Side-chain substitutions in a minibinder against a DUF3173 protein

The target was a DUF3173 domain-containing protein from the Terrabacteria group.

Target sequence: MAACAMVDKTDVQALGFSASKSADIIRTAKRLMVSRGFGFYGSRKVGRVPASAVAEIIGVDPSGAHDAQGE

Starting binder sequence: SSPAALLSPSQRETLREIAPGFAEYLRENPSKRRRLERATRGGERAAARAARRLLSDFLGGDEEDAEEMRRRMSRPQAIVLARLTVRLL

Here is the predicted structure of the unmutated complex.
């Protein structure tokens, strides 16, 4: 079974977002994780979130985008 | 009742999404891997304590992050994460 990727700001930037927007996306994903009962994502230094949380925010699957990268 | 029963289905699914990355980190850090494995065999209190500490290490936390994690990661979450992660090791 394929494992869910953990992604950070740099991974989001690799999808084509600016540094500023990528930081906003990660911050929003952390808030989503907090709302789901994982309060430790409220910590300032936490920068890795599940790819599925990012996908809910940006509307595309980051792992699928990585697989489809090329053309 | 089991620790997993105290979590929502959504929360359990989310821990299943976190566990693979945590397991990969622990495989790269054998002494930490053994700490989690031993703690998980040692009972729920030990499992929760180890999972909270080691997850903080994985995520890059400092003293403030570790203290906040103790407050914000429930015991059932920590136990279930420990058990899921050990199964992937």

All structures and outcomes described here were computed rather than measured, and remain plausible but untested predictions.

The first variant, Ser56Tyr, replaced a serine in binder helix 4 that had no lasting contact with the target. Predicted binding was improved, and the variant became the running best. The tyrosine lay against target Ser43 and Val46 and hydrogen-bonded to Ser43, while binder Asp65 gained a salt bridge to target Lys45. The larger side chain probably spanned a gap that serine could not.

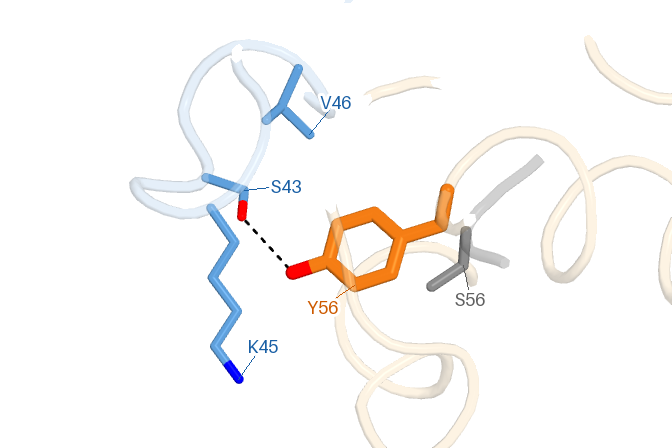
Ser56Tyr with target Ser43, Lys45 and Val46, showing the old side chain in gray, the new in orange and target residues in blue. Dashes in these pictures mark polar contacts in a single prediction; some don't hold up in repeat predictions, and the text doesn't count them.

Ser31Arg, in helix 3, changed another serine with no steady partner on the target. It reduced predicted binding and was dropped. The variant could not be placed reliably on the target, and the contacts offered no explanation.

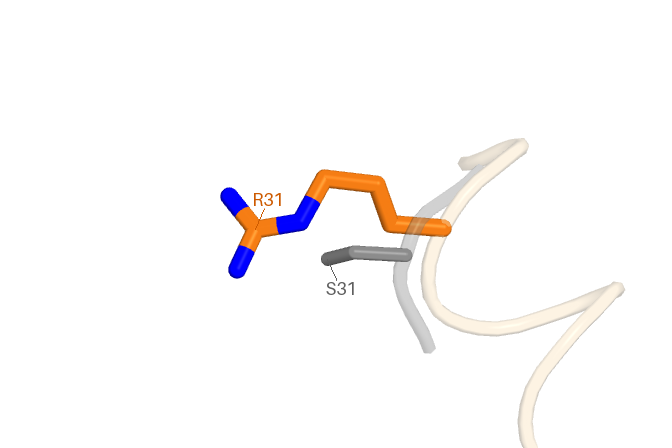
Ser31Arg, with no target residue near enough to draw.

In helix 5, Arg72His replaced an arginine that rested on target Gly39 and Phe40 and shared a backbone hydrogen bond with Phe40. Predicted binding was reduced, and the binding geometry became uncertain. A short, rigid ring may have been unable to follow this surface as the flexible arginine did.

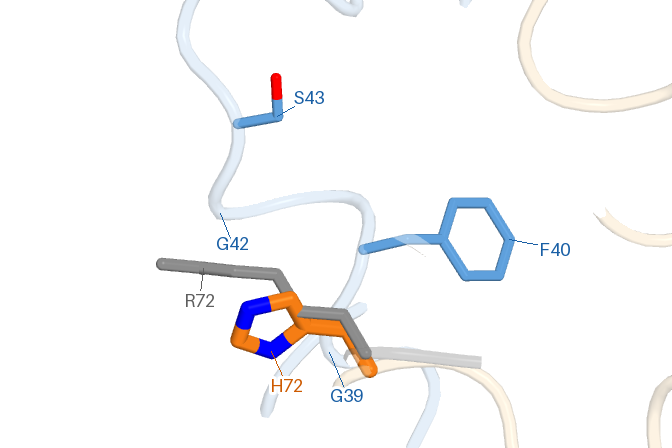
Arg72His with target Gly39, Phe40, Gly42 and Ser43.

Leu59Gln altered a helix 4 leucine nestled among target Phe40, Tyr41, Val46 and Arg48, its backbone hydrogen-bonded to those of Gly47 and Arg48. Predicted binding was greatly reduced, and no dependable complex emerged. Burying a polar amide among these largely nonpolar neighbors probably cost hydrogen bonds to water without replacing them.

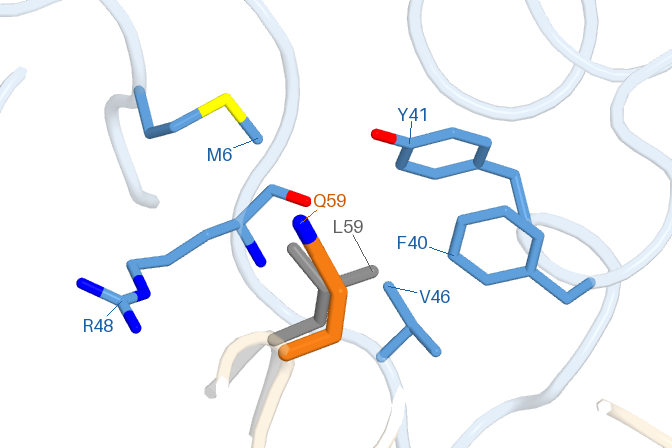
Leu59Gln with target Met6, Phe40, Tyr41, Val46 and Arg48.

At the adjacent position, Phe58Gln replaced a residue that lay against target Met6 and Arg48 and hydrogen-bonded to Arg48 through its backbone. The result was sharply reduced predicted binding, with no trustworthy arrangement of the two chains. Glutamine presumably lacked the broad aromatic face that suits methionine and arginine side chains.

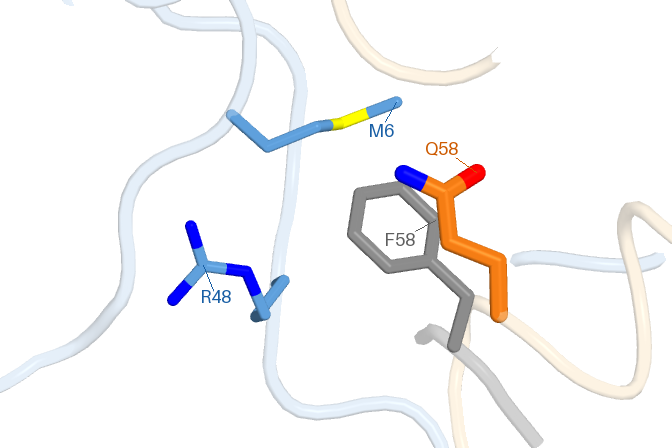
Phe58Gln with target Met6 and Arg48.

Arg75Glu reversed the charge of a helix 6 residue that made no consistent target contact. Predicted binding was essentially unchanged, so the arginine stayed. The glutamate also found no partner, which probably explained the tolerance. A new salt bridge between binder Asp62 and target Lys45 brought no evident benefit.

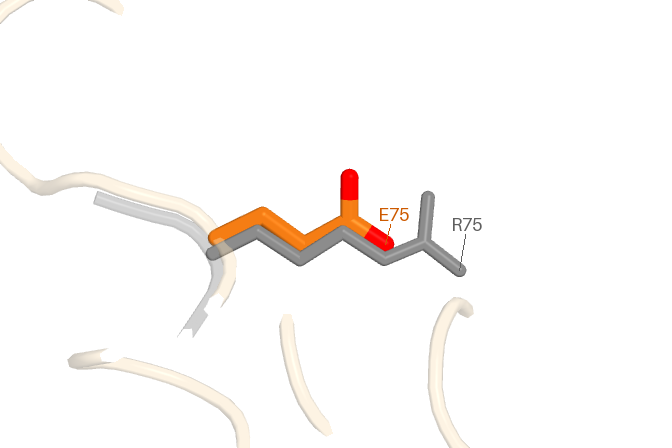
Arg75Glu, with no target residue close enough to show.

Arg72Phe returned to the helix 5 arginine lying across target Gly39 and Phe40. Predicted binding was greatly reduced, and the binder's placement was unresolved. Both rings tried here fared worse than arginine, suggesting that its length, flexibility or charge mattered more than any chance of aromatic stacking.

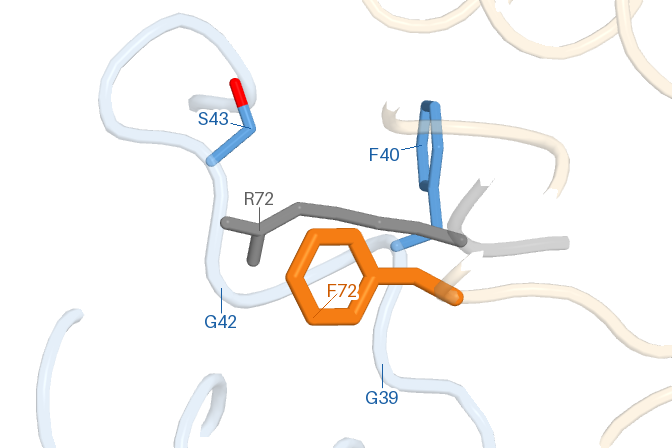
Arg72Phe with target Gly39, Phe40, Gly42 and Ser43.

In helix 2, Glu17Leu replaced a glutamate that touched target Pro50 and hydrogen-bonded to both the backbone and side chain of Ser52. This reduced predicted binding. No reliable structure was obtained, but the likely cause was that a hydrocarbon side chain cannot accept those hydrogen bonds.

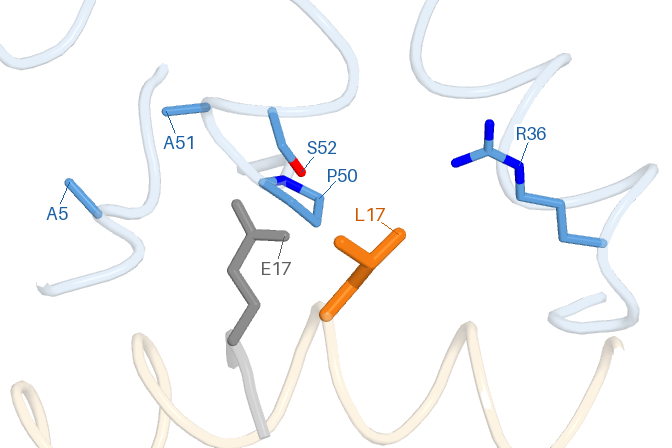
Glu17Leu with target Pro50, Ala51 and Ser52 among its neighbors.

Ile18Glu, also in helix 2, changed an isoleucine in contact with target Met6. Predicted binding was strongly reduced, leaving the docking in doubt. A carboxylate was probably too costly to strip of water at this nonpolar contact.

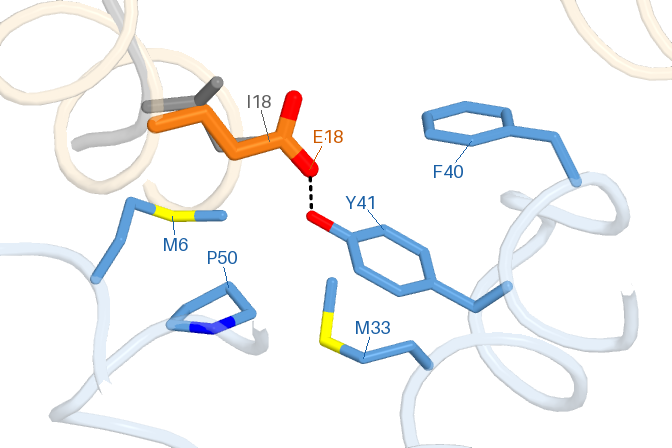
Ile18Glu with target Met6, Met33, Phe40, Tyr41 and Pro50.

One helical turn earlier, Thr14Ile replaced a threonine that leaned on target Phe38. Predicted binding was improved, and Ile14 joined Tyr56 in the running best. Isoleucine kept the Phe38 contact and also reached target Arg36. It probably helped by preserving threonine's branched shape while offering more nonpolar surface.

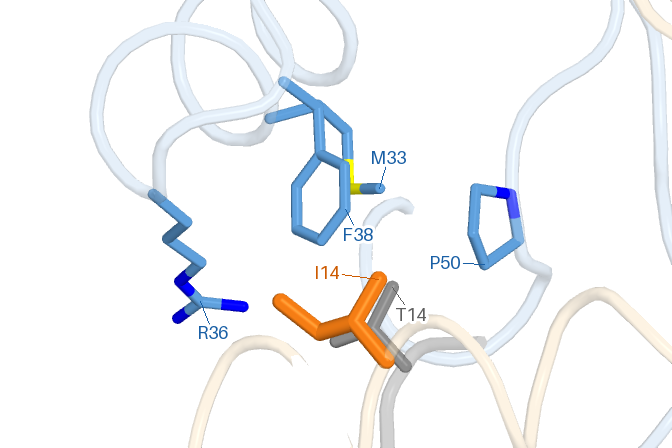
Thr14Ile with target Met33, Arg36, Phe38 and Pro50.

Gly21Ala added a methyl group where helix 2 only grazed target Cys4 and Met6. Predicted binding was greatly reduced. The alanine sat against Met6, so the contacts alone did not explain the loss. Possibly even a methyl group crowded the close approach that glycine allowed.

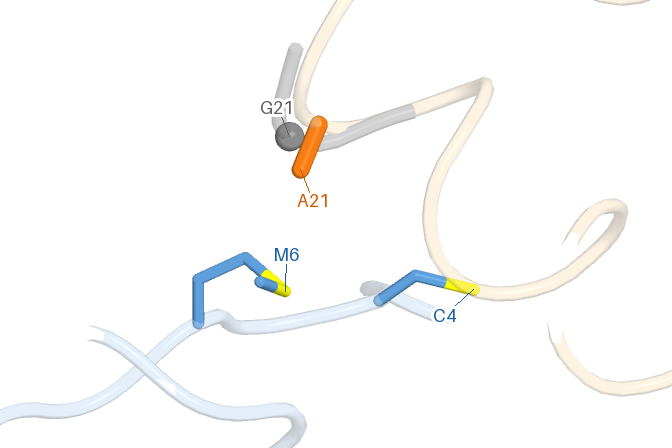
Gly21Ala with target Cys4 and Met6.

In helix 5, Met69Gln replaced a methionine resting on target Phe40. The variant showed reduced predicted binding. Glutamine touched target Ser43 instead, and although binder Asp62 met target Lys45, binder Asp65 lost its salt bridge and Arg72 its backbone hydrogen bond. Removing a nonpolar partner from Phe40 may have loosened the surrounding interface.

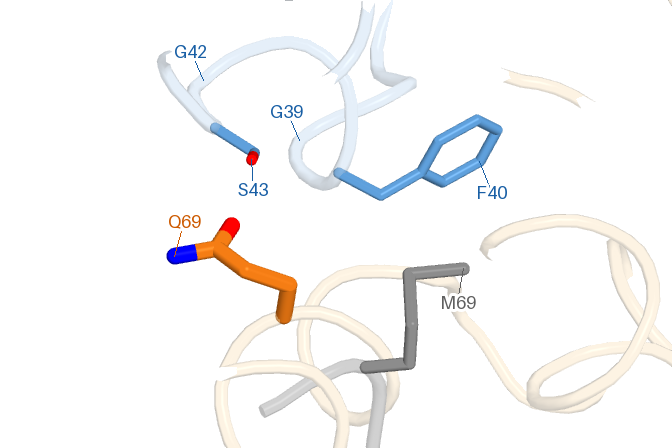
Met69Gln with target Gly39, Phe40, Gly42 and Ser43.

Ile14Met exchanged the newly adopted isoleucine, which contacted target Arg36 and Phe38, for an unbranched residue. Predicted binding was reduced. Methionine kept Phe38 and reached target Met33 and Pro50, but left Arg36. The site seemed to prefer a compact, branched hydrophobe, perhaps because it has less freedom to lose on binding.

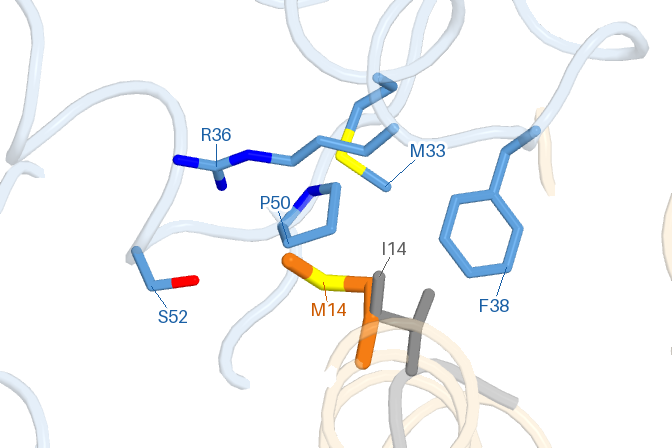
Ile14Met with target Met33, Arg36, Phe38, Pro50 and Ser52.

Pro20Ala replaced a helix 2 proline that only brushed target Cys4. Predicted binding was greatly improved, and the substitution was carried into the running best. Alanine itself merely skimmed target Ala5, but binder Ile14 now reached target Met33, and binder Arg72 reached target Gly42. The benefit was probably indirect: proline lacks a backbone amide hydrogen and constrains a helix, so alanine may have let the binder settle more closely.

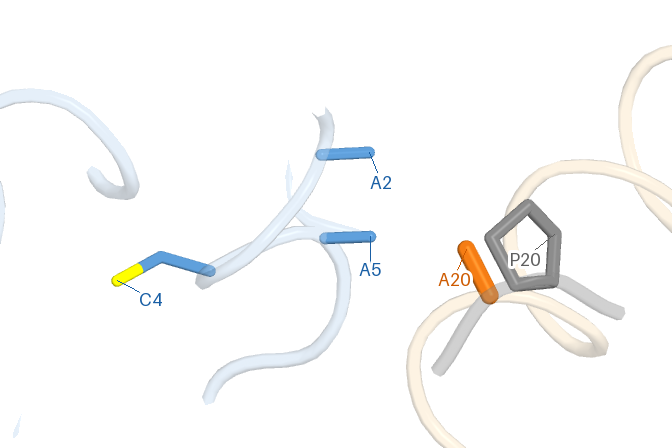
Pro20Ala with target Ala2, Cys4 and Ala5.

Leu15Phe enlarged a helix 2 residue that lay against target Phe38. It greatly reduced predicted binding. The new ring still touched Phe38, but binder Gln77 no longer did, suggesting that the added bulk disturbed a snug cluster around that target residue.

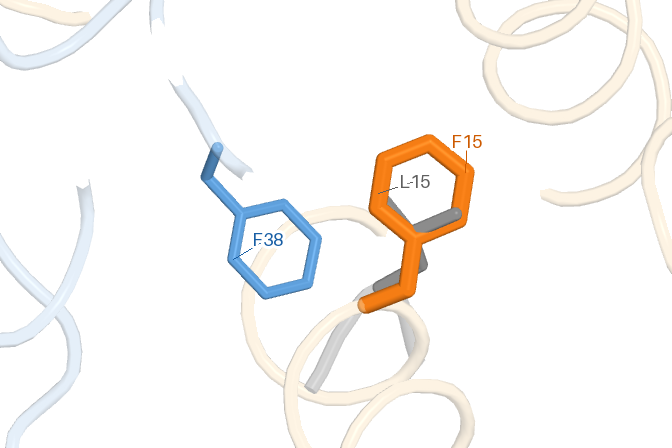
Leu15Phe with target Phe38.

In the loop after helix 4, Gly60Trp replaced a glycine in marginal contact with target Lys45. Predicted binding was sharply reduced. Tryptophan touched target Phe40, Ser43, Lys45 and Val46 and hydrogen-bonded to the Lys45 backbone. However, binder Tyr56 and Leu59 both lost target Val46, and Leu59 lost its backbone bond to target Gly47. The indole apparently displaced interactions worth more than those it made.

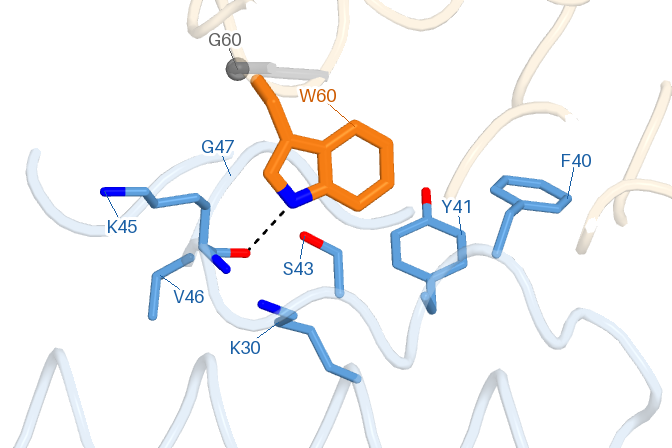
Gly60Trp with nearby target residues, including Phe40, Ser43, Lys45, Val46 and Gly47.

Met69Leu put a branched hydrophobe in place of the helix 5 methionine on target Phe40. Predicted binding was reduced. Leucine scarcely reached the ring, and binder Arg72 lost contact with target Gly42. Together with the glutamine variant, this suggested that position 69 needed both length and nonpolar character.

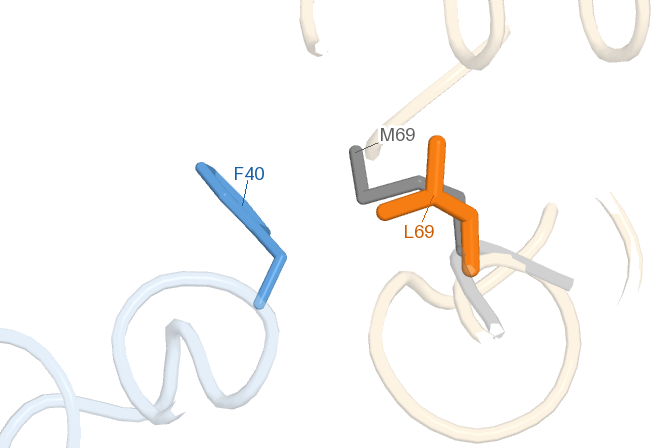
Met69Leu with target Phe40.

Ser10Glu introduced a charge in helix 2, where serine had no persistent target contact. Predicted binding was about the same, and the substitution was not kept. Glutamate formed a salt bridge with target Arg36, but such pairs often barely repay the cost of shedding water and immobilizing side chains, as may have happened here.

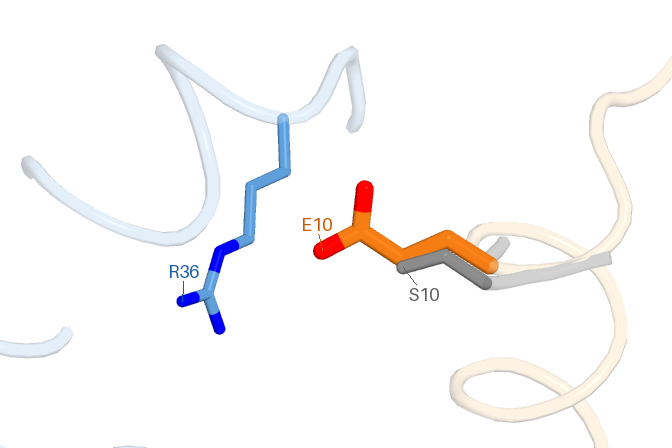
Ser10Glu with target Arg36.

Phe58Ile substituted an aliphatic side chain for the helix 4 ring lying on target Met6 and Arg48. Predicted binding was greatly reduced. Isoleucine retained only the backbone hydrogen bond to Arg48. Binder Gly61, Asp62 and Asp65 gained interactions with target Lys45, while binder Tyr56, Leu59 and Met69 lost their packing against target Val46, Arg48 and Phe40, respectively. Since neither glutamine nor isoleucine could stand in for it, the ring probably helped seat the wider interface.

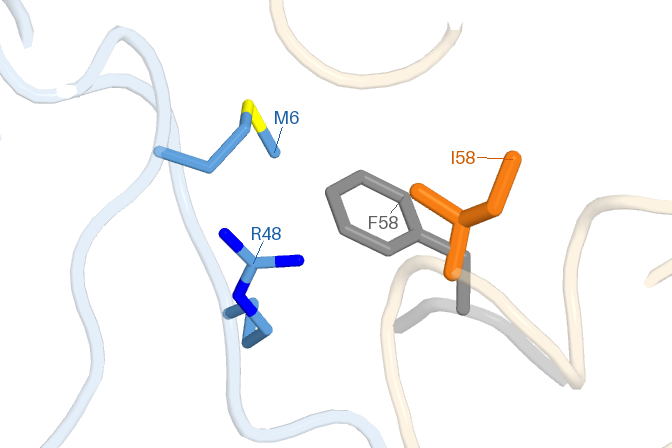
Phe58Ile with target Met6 and Arg48.

The best design overall was Thr14Ile+Pro20Ala+Ser56Tyr. Its predicted binding was greatly improved over the start, and its interface was modelled with confidence.

Final binder sequence: SSPAALLSPSQREILREIAAGFAEYLRENPSKRRRLERATRGGERAAARAARRLLYDFLGGDEEDAEEMRRRMSRPQAIVLARLTVRLL

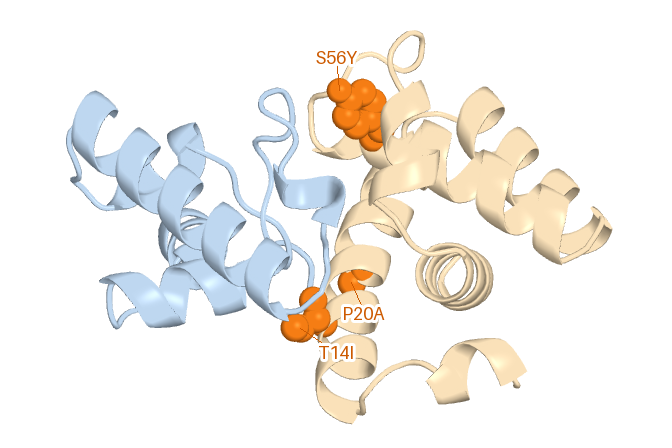
The final complex, with the target in pale blue, the binder in pale orange and the substituted side chains as orange spheres.

The predictions favored a binder that fitted closely around target Phe38, Phe40 and Met6. At Phe38, this meant a branched hydrophobe at binder position 14 and leucine rather than a ring at 15. Around Phe40, it meant nonpolar Leu59, whose backbone also paired with the target, and the long, flexible Met69 and Arg72. At Met6, it meant nonpolar Ile18 and aromatic Phe58. Binder Glu17 and Tyr56 supplied hydrogen bonds to target Ser52 and Ser43, respectively, and alanine was strongly preferred to proline at binder position 20.

The predictions disfavored polar residues at the binder's hydrophobic contacts, rings at position 72, loss of the carboxylate at 17, and added bulk at Gly21 or Gly60. Extra salt bridges made little difference, and new contacts did not compensate for disturbing the central packing.